# Minibinder variants against the DjlA N-terminal domain-containing protein from Bacteroidales

A phenylalanine at the very end of the target chain marked one edge of the binding site, beside a largely hydrophobic helical surface. The target was the co-chaperone DjlA N-terminal domain-containing protein from Bacteroidales, possibly a single domain of it. All structures and outcomes were computed, with each edit's effect inferred from modelling rather than measured.

Target sequence: MKSNIKNVAAFLAVAIWADGVYSEEENEMLTDIAEALGIDSATLIQQVQEAVNALEEKDGDAVQEYLIDKASAIEEDDTKKLLQCAIEIVMADNVVTVDEVQVLFDLADAMGGEVEHADVTLMLLDLVKYSPEIEVEF

Starting binder: RRPYGHLSKEEHLQLLDDIEAELIRELKRLEGELAREGDGDERERLRQMILSTKIQIKLVHVMRKLVRAMN

The 71-residue binder laid its second helix across target Leu125, Val128, Val136 and Phe138, while its first helix and N-terminal loop met the region around target Ala118. Residues numbered above 71 belong to the target. Each mutant was made from and compared with the baseline, the best design so far.

## p.Leu7Tyr

With p.Leu7Tyr, predicted affinity was essentially unchanged, and the starting design remained the baseline. This loop position kept its backbone hydrogen bond to target Glu116 and its contact with Ala118. Tyrosine also leaned on Glu116, to no evident benefit.

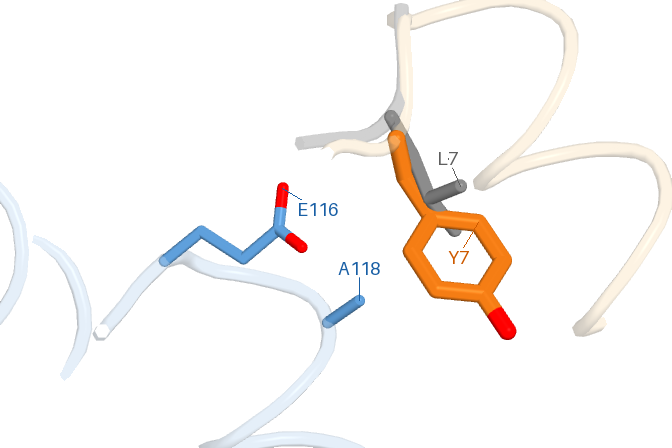
The p.Leu7Tyr edit, with the old side chain gray, the new one orange, and target Glu116 and Ala118 blue. Here and below, any dashes link polar atoms that lie close in one sampled model; only those that persist from model to model count as bonds in the text.

## p.Leu7Met

The p.Leu7Met mutant was about as likely to bind as the baseline, by the model. Methionine reproduced leucine's contacts with target Glu116 and Ala118, suggesting a position tolerant of different large side chains.

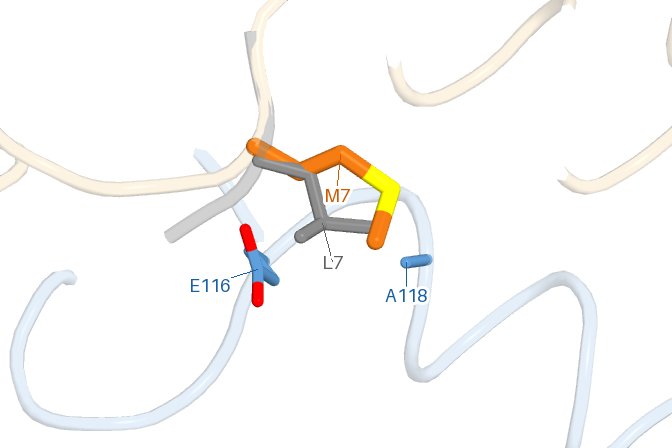
The p.Leu7Met edit beside target Glu116 and Ala118.

## p.Ile19Val, p.Ser52Asn and p.Lys58Arg

Combining p.Ile19Val, p.Ser52Asn and p.Lys58Arg decreased predicted affinity. In the baseline, Ile19 on the first helix touched target Leu125, while Ser52 and Lys58 on the second hydrogen-bonded to the backbones of Lys129 and Val136, respectively. The mutant could not be placed reliably, leaving the responsible edit unknown.

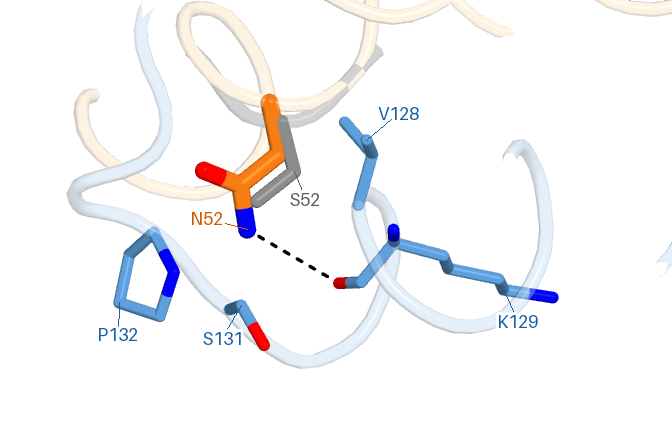
The p.Ser52Asn edit near target Val128, Lys129 and Pro132.

## p.His12Val, p.Lys58Phe and p.Met63Leu

Together, p.His12Val, p.Lys58Phe and p.Met63Leu were predicted to impair binding severely. His12 had hydrogen-bonded to target Thr121 and Lys58 to the Val136 backbone, while Met63 lay against Thr121 and Leu124. Valine and phenylalanine side chains cannot form those bonds, a plausible cost, although no dependable structure emerged.

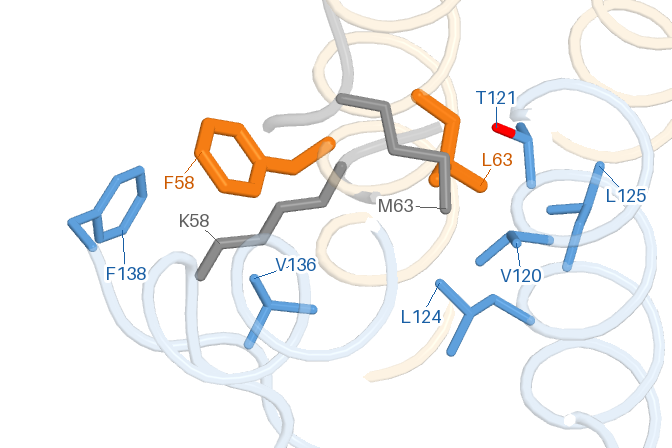
The p.Met63Leu and p.Lys58Phe edits with target Thr121, Leu124 and Val136.

## p.Leu7Met, p.Leu15Ala and p.Leu59Met

For p.Leu7Met, p.Leu15Ala and p.Leu59Met, predicted affinity was lower, and the binding mode was uncertain. Leu15 had only grazed target Ala118, whereas Leu59 nestled among Leu124, Leu125 and Val136. Since p.Leu7Met alone was neutral, one or both of the other edits probably mattered.

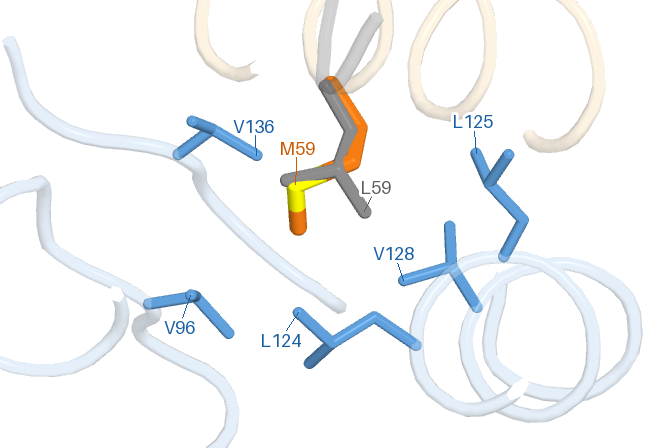
The p.Leu59Met edit among target Leu124, Leu125 and Val136.

## p.Gly5Asn, p.Gln56Ile and p.Val62Leu

The mutant carrying p.Gly5Asn, p.Gln56Ile and p.Val62Leu was less likely to bind, by the model. Gly5 had brushed target Glu116, Gln56 had hydrogen-bonded to the Leu125 backbone, and Val62 had met Val98, Val136 and Phe138. Extra bulk at position 62 may have contributed, but the modelled complex was too uncertain to tell.

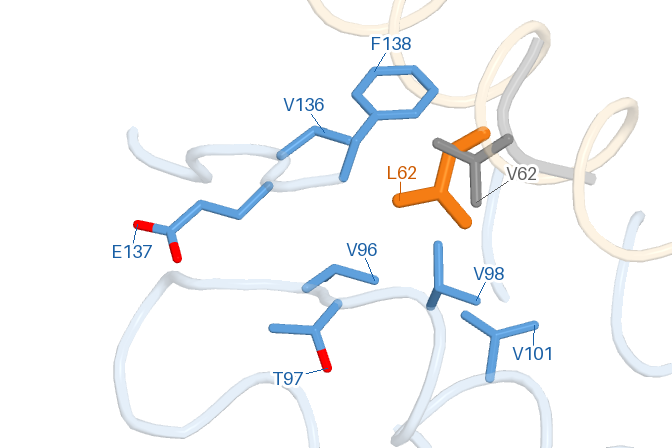
The p.Val62Leu edit facing target Val98, Val136 and Phe138.

## p.Ser52Asp

On its own, p.Ser52Asp was predicted to diminish binding. Serine had hydrogen-bonded to the backbone of target Lys129. No reliable arrangement was found for the mutant, but aspartate is larger, charged and unable to donate a hydrogen bond, so it probably suited this close approach poorly.

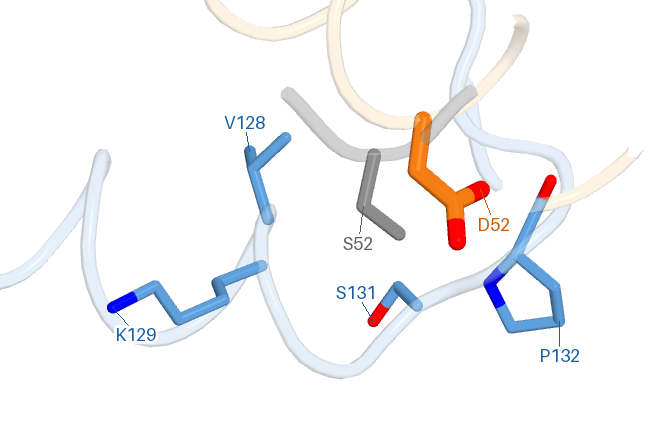
The p.Ser52Asp edit near target Lys129, Ser131 and Pro132.

## p.His6Tyr

After p.His6Tyr, predicted affinity held steady. The loop histidine's hydrogen bonds to target Gly113 and Glu116 gave way to glancing contacts with Glu114 and Glu116. Either those bonds mattered little, or new contacts from binder Met63 to target Val101 and Phe105 compensated.

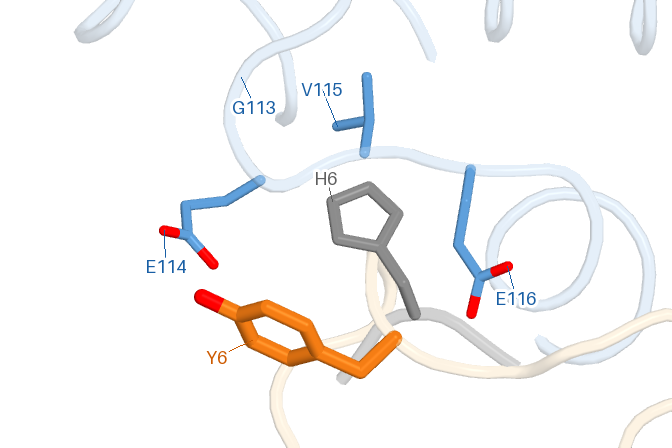
The p.His6Tyr edit alongside target Gly113, Glu114 and Glu116.

## p.Ser52Ala, p.Ile55Thr and p.Gln56Met

The edits p.Ser52Ala, p.Ile55Thr and p.Gln56Met left predicted affinity about level. Hydrogen bonds to the backbones of target Lys129 and Leu125 disappeared, but Thr55 formed one to the Ile134 backbone. Ala52 touched Pro132, and Met56 preserved glutamine's packing against Leu125, Val128 and Lys129, so gains and losses may have balanced.

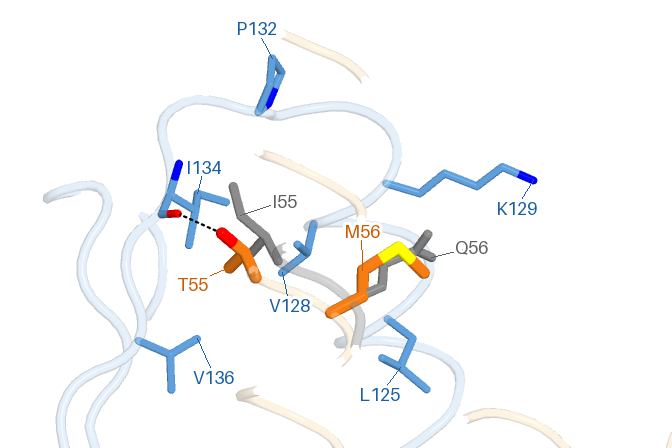
The p.Gln56Met and p.Ile55Thr edits with target Leu125, Val128 and Ile134.

## p.Val60Trp

With p.Val60Trp, predicted affinity decreased sharply. Valine had rested against target Leu125, which binder Ile19, Gln56 and Leu59 also surrounded. The mutant had no trustworthy placement, and the indole was probably too large for this crowded spot.

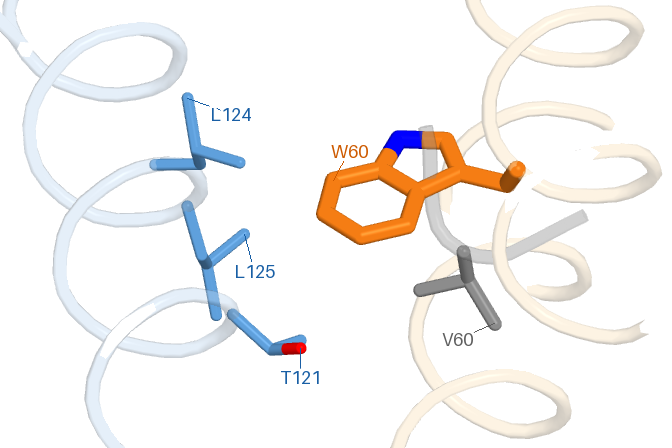
The p.Val60Trp edit beside target Thr121, Leu124 and Leu125.

## p.Met70Ala

The p.Met70Ala edit made little difference to predicted binding. Shortening this side chain near the binder's C terminus removed its contact with target His117, which therefore appeared dispensable.

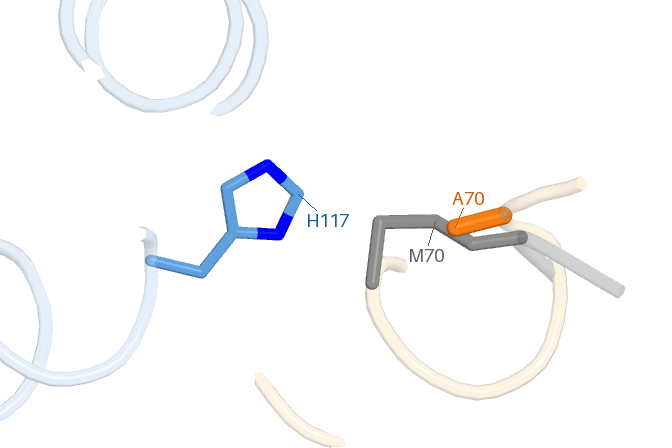
The p.Met70Ala edit and target His117.

## p.Val62Ala

The p.Val62Ala edit was predicted to boost binding greatly, and this mutant became the baseline. Valine had contacted target Val98, Val136 and Phe138, whereas alanine touched only Phe138. Binder Met63 left Leu124 and reached Val101 and Phe105, and binder Leu66 gained Phe138. The smaller, helix-favoring residue probably let its neighbors settle onto the hydrophobic surface.

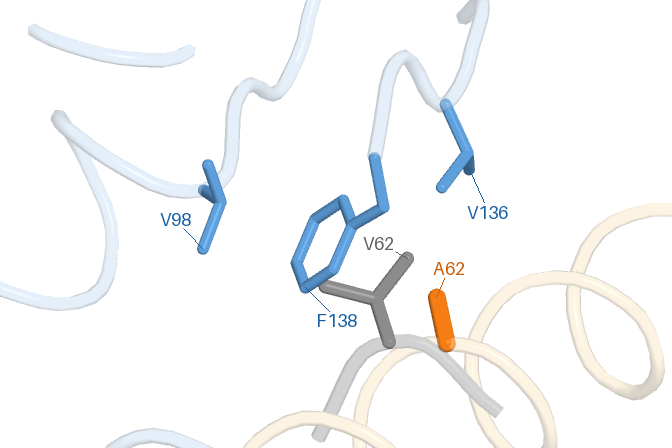
The p.Val62Ala edit facing target Val98, Val136 and Phe138.

## p.Arg2Ser, p.Leu51Lys and p.Lys65Phe

Adding p.Arg2Ser, p.Leu51Lys and p.Lys65Phe gave much lower predicted affinity than the Ala62 baseline. Arg2's salt bridge to target Asp119 became a hydrogen bond, Lys51 added a bond to the Pro132 backbone, and Phe65 reached Val98 and Phe138. Binder Leu66 lost Phe138, and His12 lost Ala118. These mixed changes did not readily explain so large a drop.

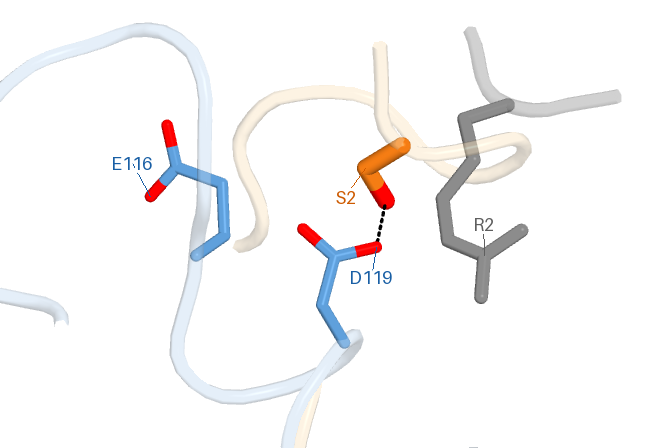
The p.Arg2Ser edit near target Glu116 and Asp119, with the old binder overlaid on the new pose.

## p.His6Arg, p.Leu51Met and p.Met63Tyr

With p.His6Arg, p.Leu51Met and p.Met63Tyr, the binder was far less likely to bind, by the model. His6 had bonded to the target backbone at Gly113 and Val115, Leu51 had touched Pro132, and Met63 had fitted among Val101, Phe105, Thr121 and Phe138. Tyrosine may have overfilled that pocket, but it was not tested alone and the mutant's geometry was unresolved.

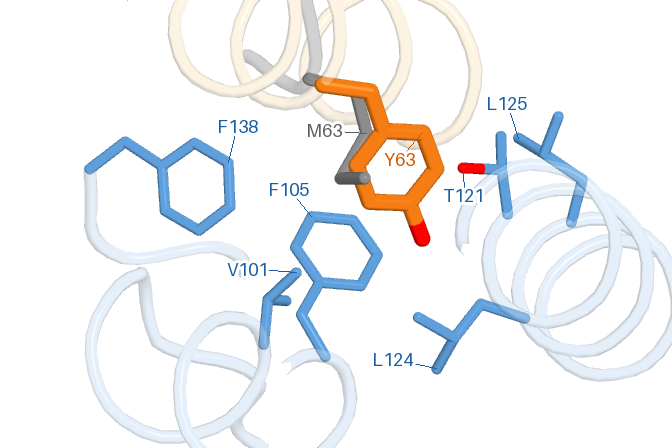
The p.Met63Tyr edit among target Val101, Phe105, Thr121 and Phe138.

## p.Leu7Glu, p.Ile19Ala and p.Leu59Tyr

The combination of p.Leu7Glu, p.Ile19Ala and p.Leu59Tyr was predicted to impair binding. Glu7 lost leucine's hold on target Glu116 and Ala118, perhaps through charge repulsion, and Ala19 scarcely reached Leu125. Tyr59 kept leucine's contacts and added Val128 and a hydrogen bond to the Thr121 backbone, apparently without offsetting the losses.

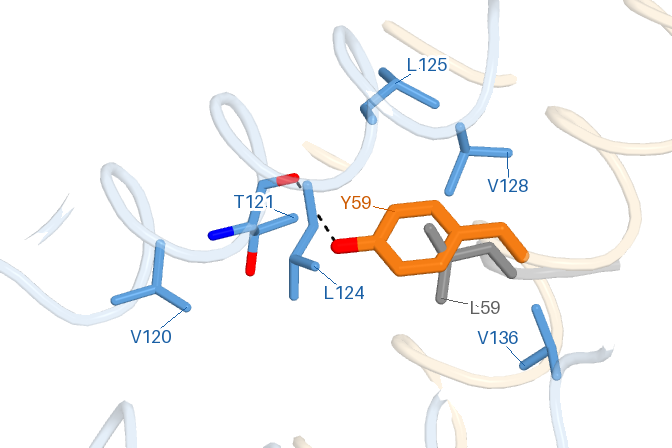
The p.Leu59Tyr edit with target Thr121, Leu124, Leu125 and Val128.

## p.Arg1Ser, p.Leu51Lys and p.Ile55Ser

With p.Arg1Ser, p.Leu51Lys and p.Ile55Ser, predicted affinity increased, and all three joined Ala62 in the baseline. Position 1 made no lasting contact either way, and Lys51 lay against target Pro132 as leucine had. Ser55 only skimmed Val128 and Pro132, where isoleucine had packed. Reduced bulk may have eased the helix's approach, though the contacts offered no clear explanation.

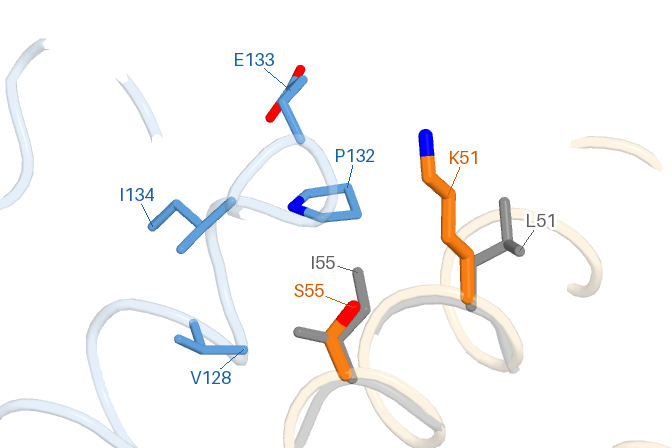
The p.Ile55Ser and p.Leu51Lys edits near target Val128, Pro132 and Ile134.

## p.Arg2Ser, p.Met63Ile and p.Lys65Phe

Together, p.Arg2Ser, p.Met63Ile and p.Lys65Phe were predicted to improve binding and were kept. Ser2 hydrogen-bonded to target Asp119, whereas Arg2 in this baseline had only brushed Val115 and Glu116. Phe65 met Phe138, where lysine had made no stable contact, and Ile63 retained only Thr121 of methionine's partners. Binder Ser55 also gained a bond to the Ile134 backbone.

Ser2, Lys51 and Phe65 had earlier lowered predicted affinity sharply as a group. Their effect thus appeared to depend on the residues at positions 1, 55 or 63.

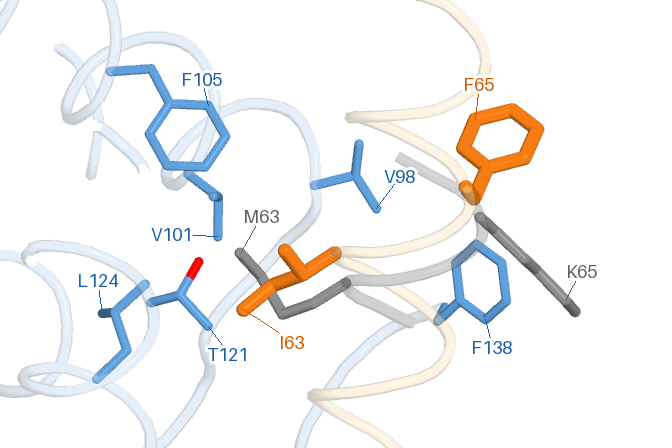
The p.Met63Ile and p.Lys65Phe edits with target Phe105, Thr121 and Phe138.

## The resulting design

The best design carried p.Arg1Ser, p.Arg2Ser, p.Leu51Lys, p.Ile55Ser, p.Val62Ala, p.Met63Ile and p.Lys65Phe. Its predicted affinity was much higher than the starting binder's, and its interface was modelled with confidence.

Final binder: SSPYGHLSKEEHLQLLDDIEAELIRELKRLEGELAREGDGDERERLRQMIKSTKSQIKLVHAIRFLVRAMN

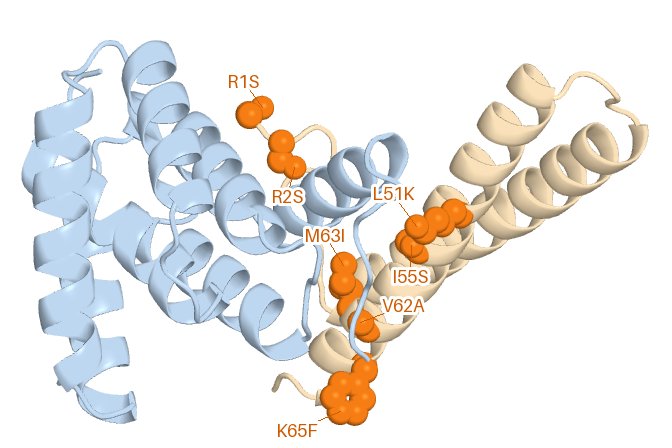
The final complex, with the target pale blue, the binder pale orange and side chains differing from the start as orange spheres.

## What this target wants from a binder

The predictions favored moderately sized hydrophobic residues at the center: binder Ile19, Leu59 and Val60 around target Leu125, and Leu66 against Val98, Val101 and Phe105. Alanine at binder position 62, facing target Phe138, was the only gain traced to a single edit. Lys51, Ser55, Ile63 and Phe65 were favored only within combinations.

Polar binder residues flanked this core, with His12 bonding to target Thr121, and Lys51, Ser52, Ser55 and Gln56 to the target backbone. Binder positions 6, 7 and 70 tolerated the single edits tried.

The predictions argued against tryptophan at binder position 60 and aspartate at 52, where a small, neutral residue seemed to fit best. Less certainly, since these came with other edits, they disfavored leucine at 62, tyrosine at 63, an acid at 7, and shorter side chains at 12 and 19.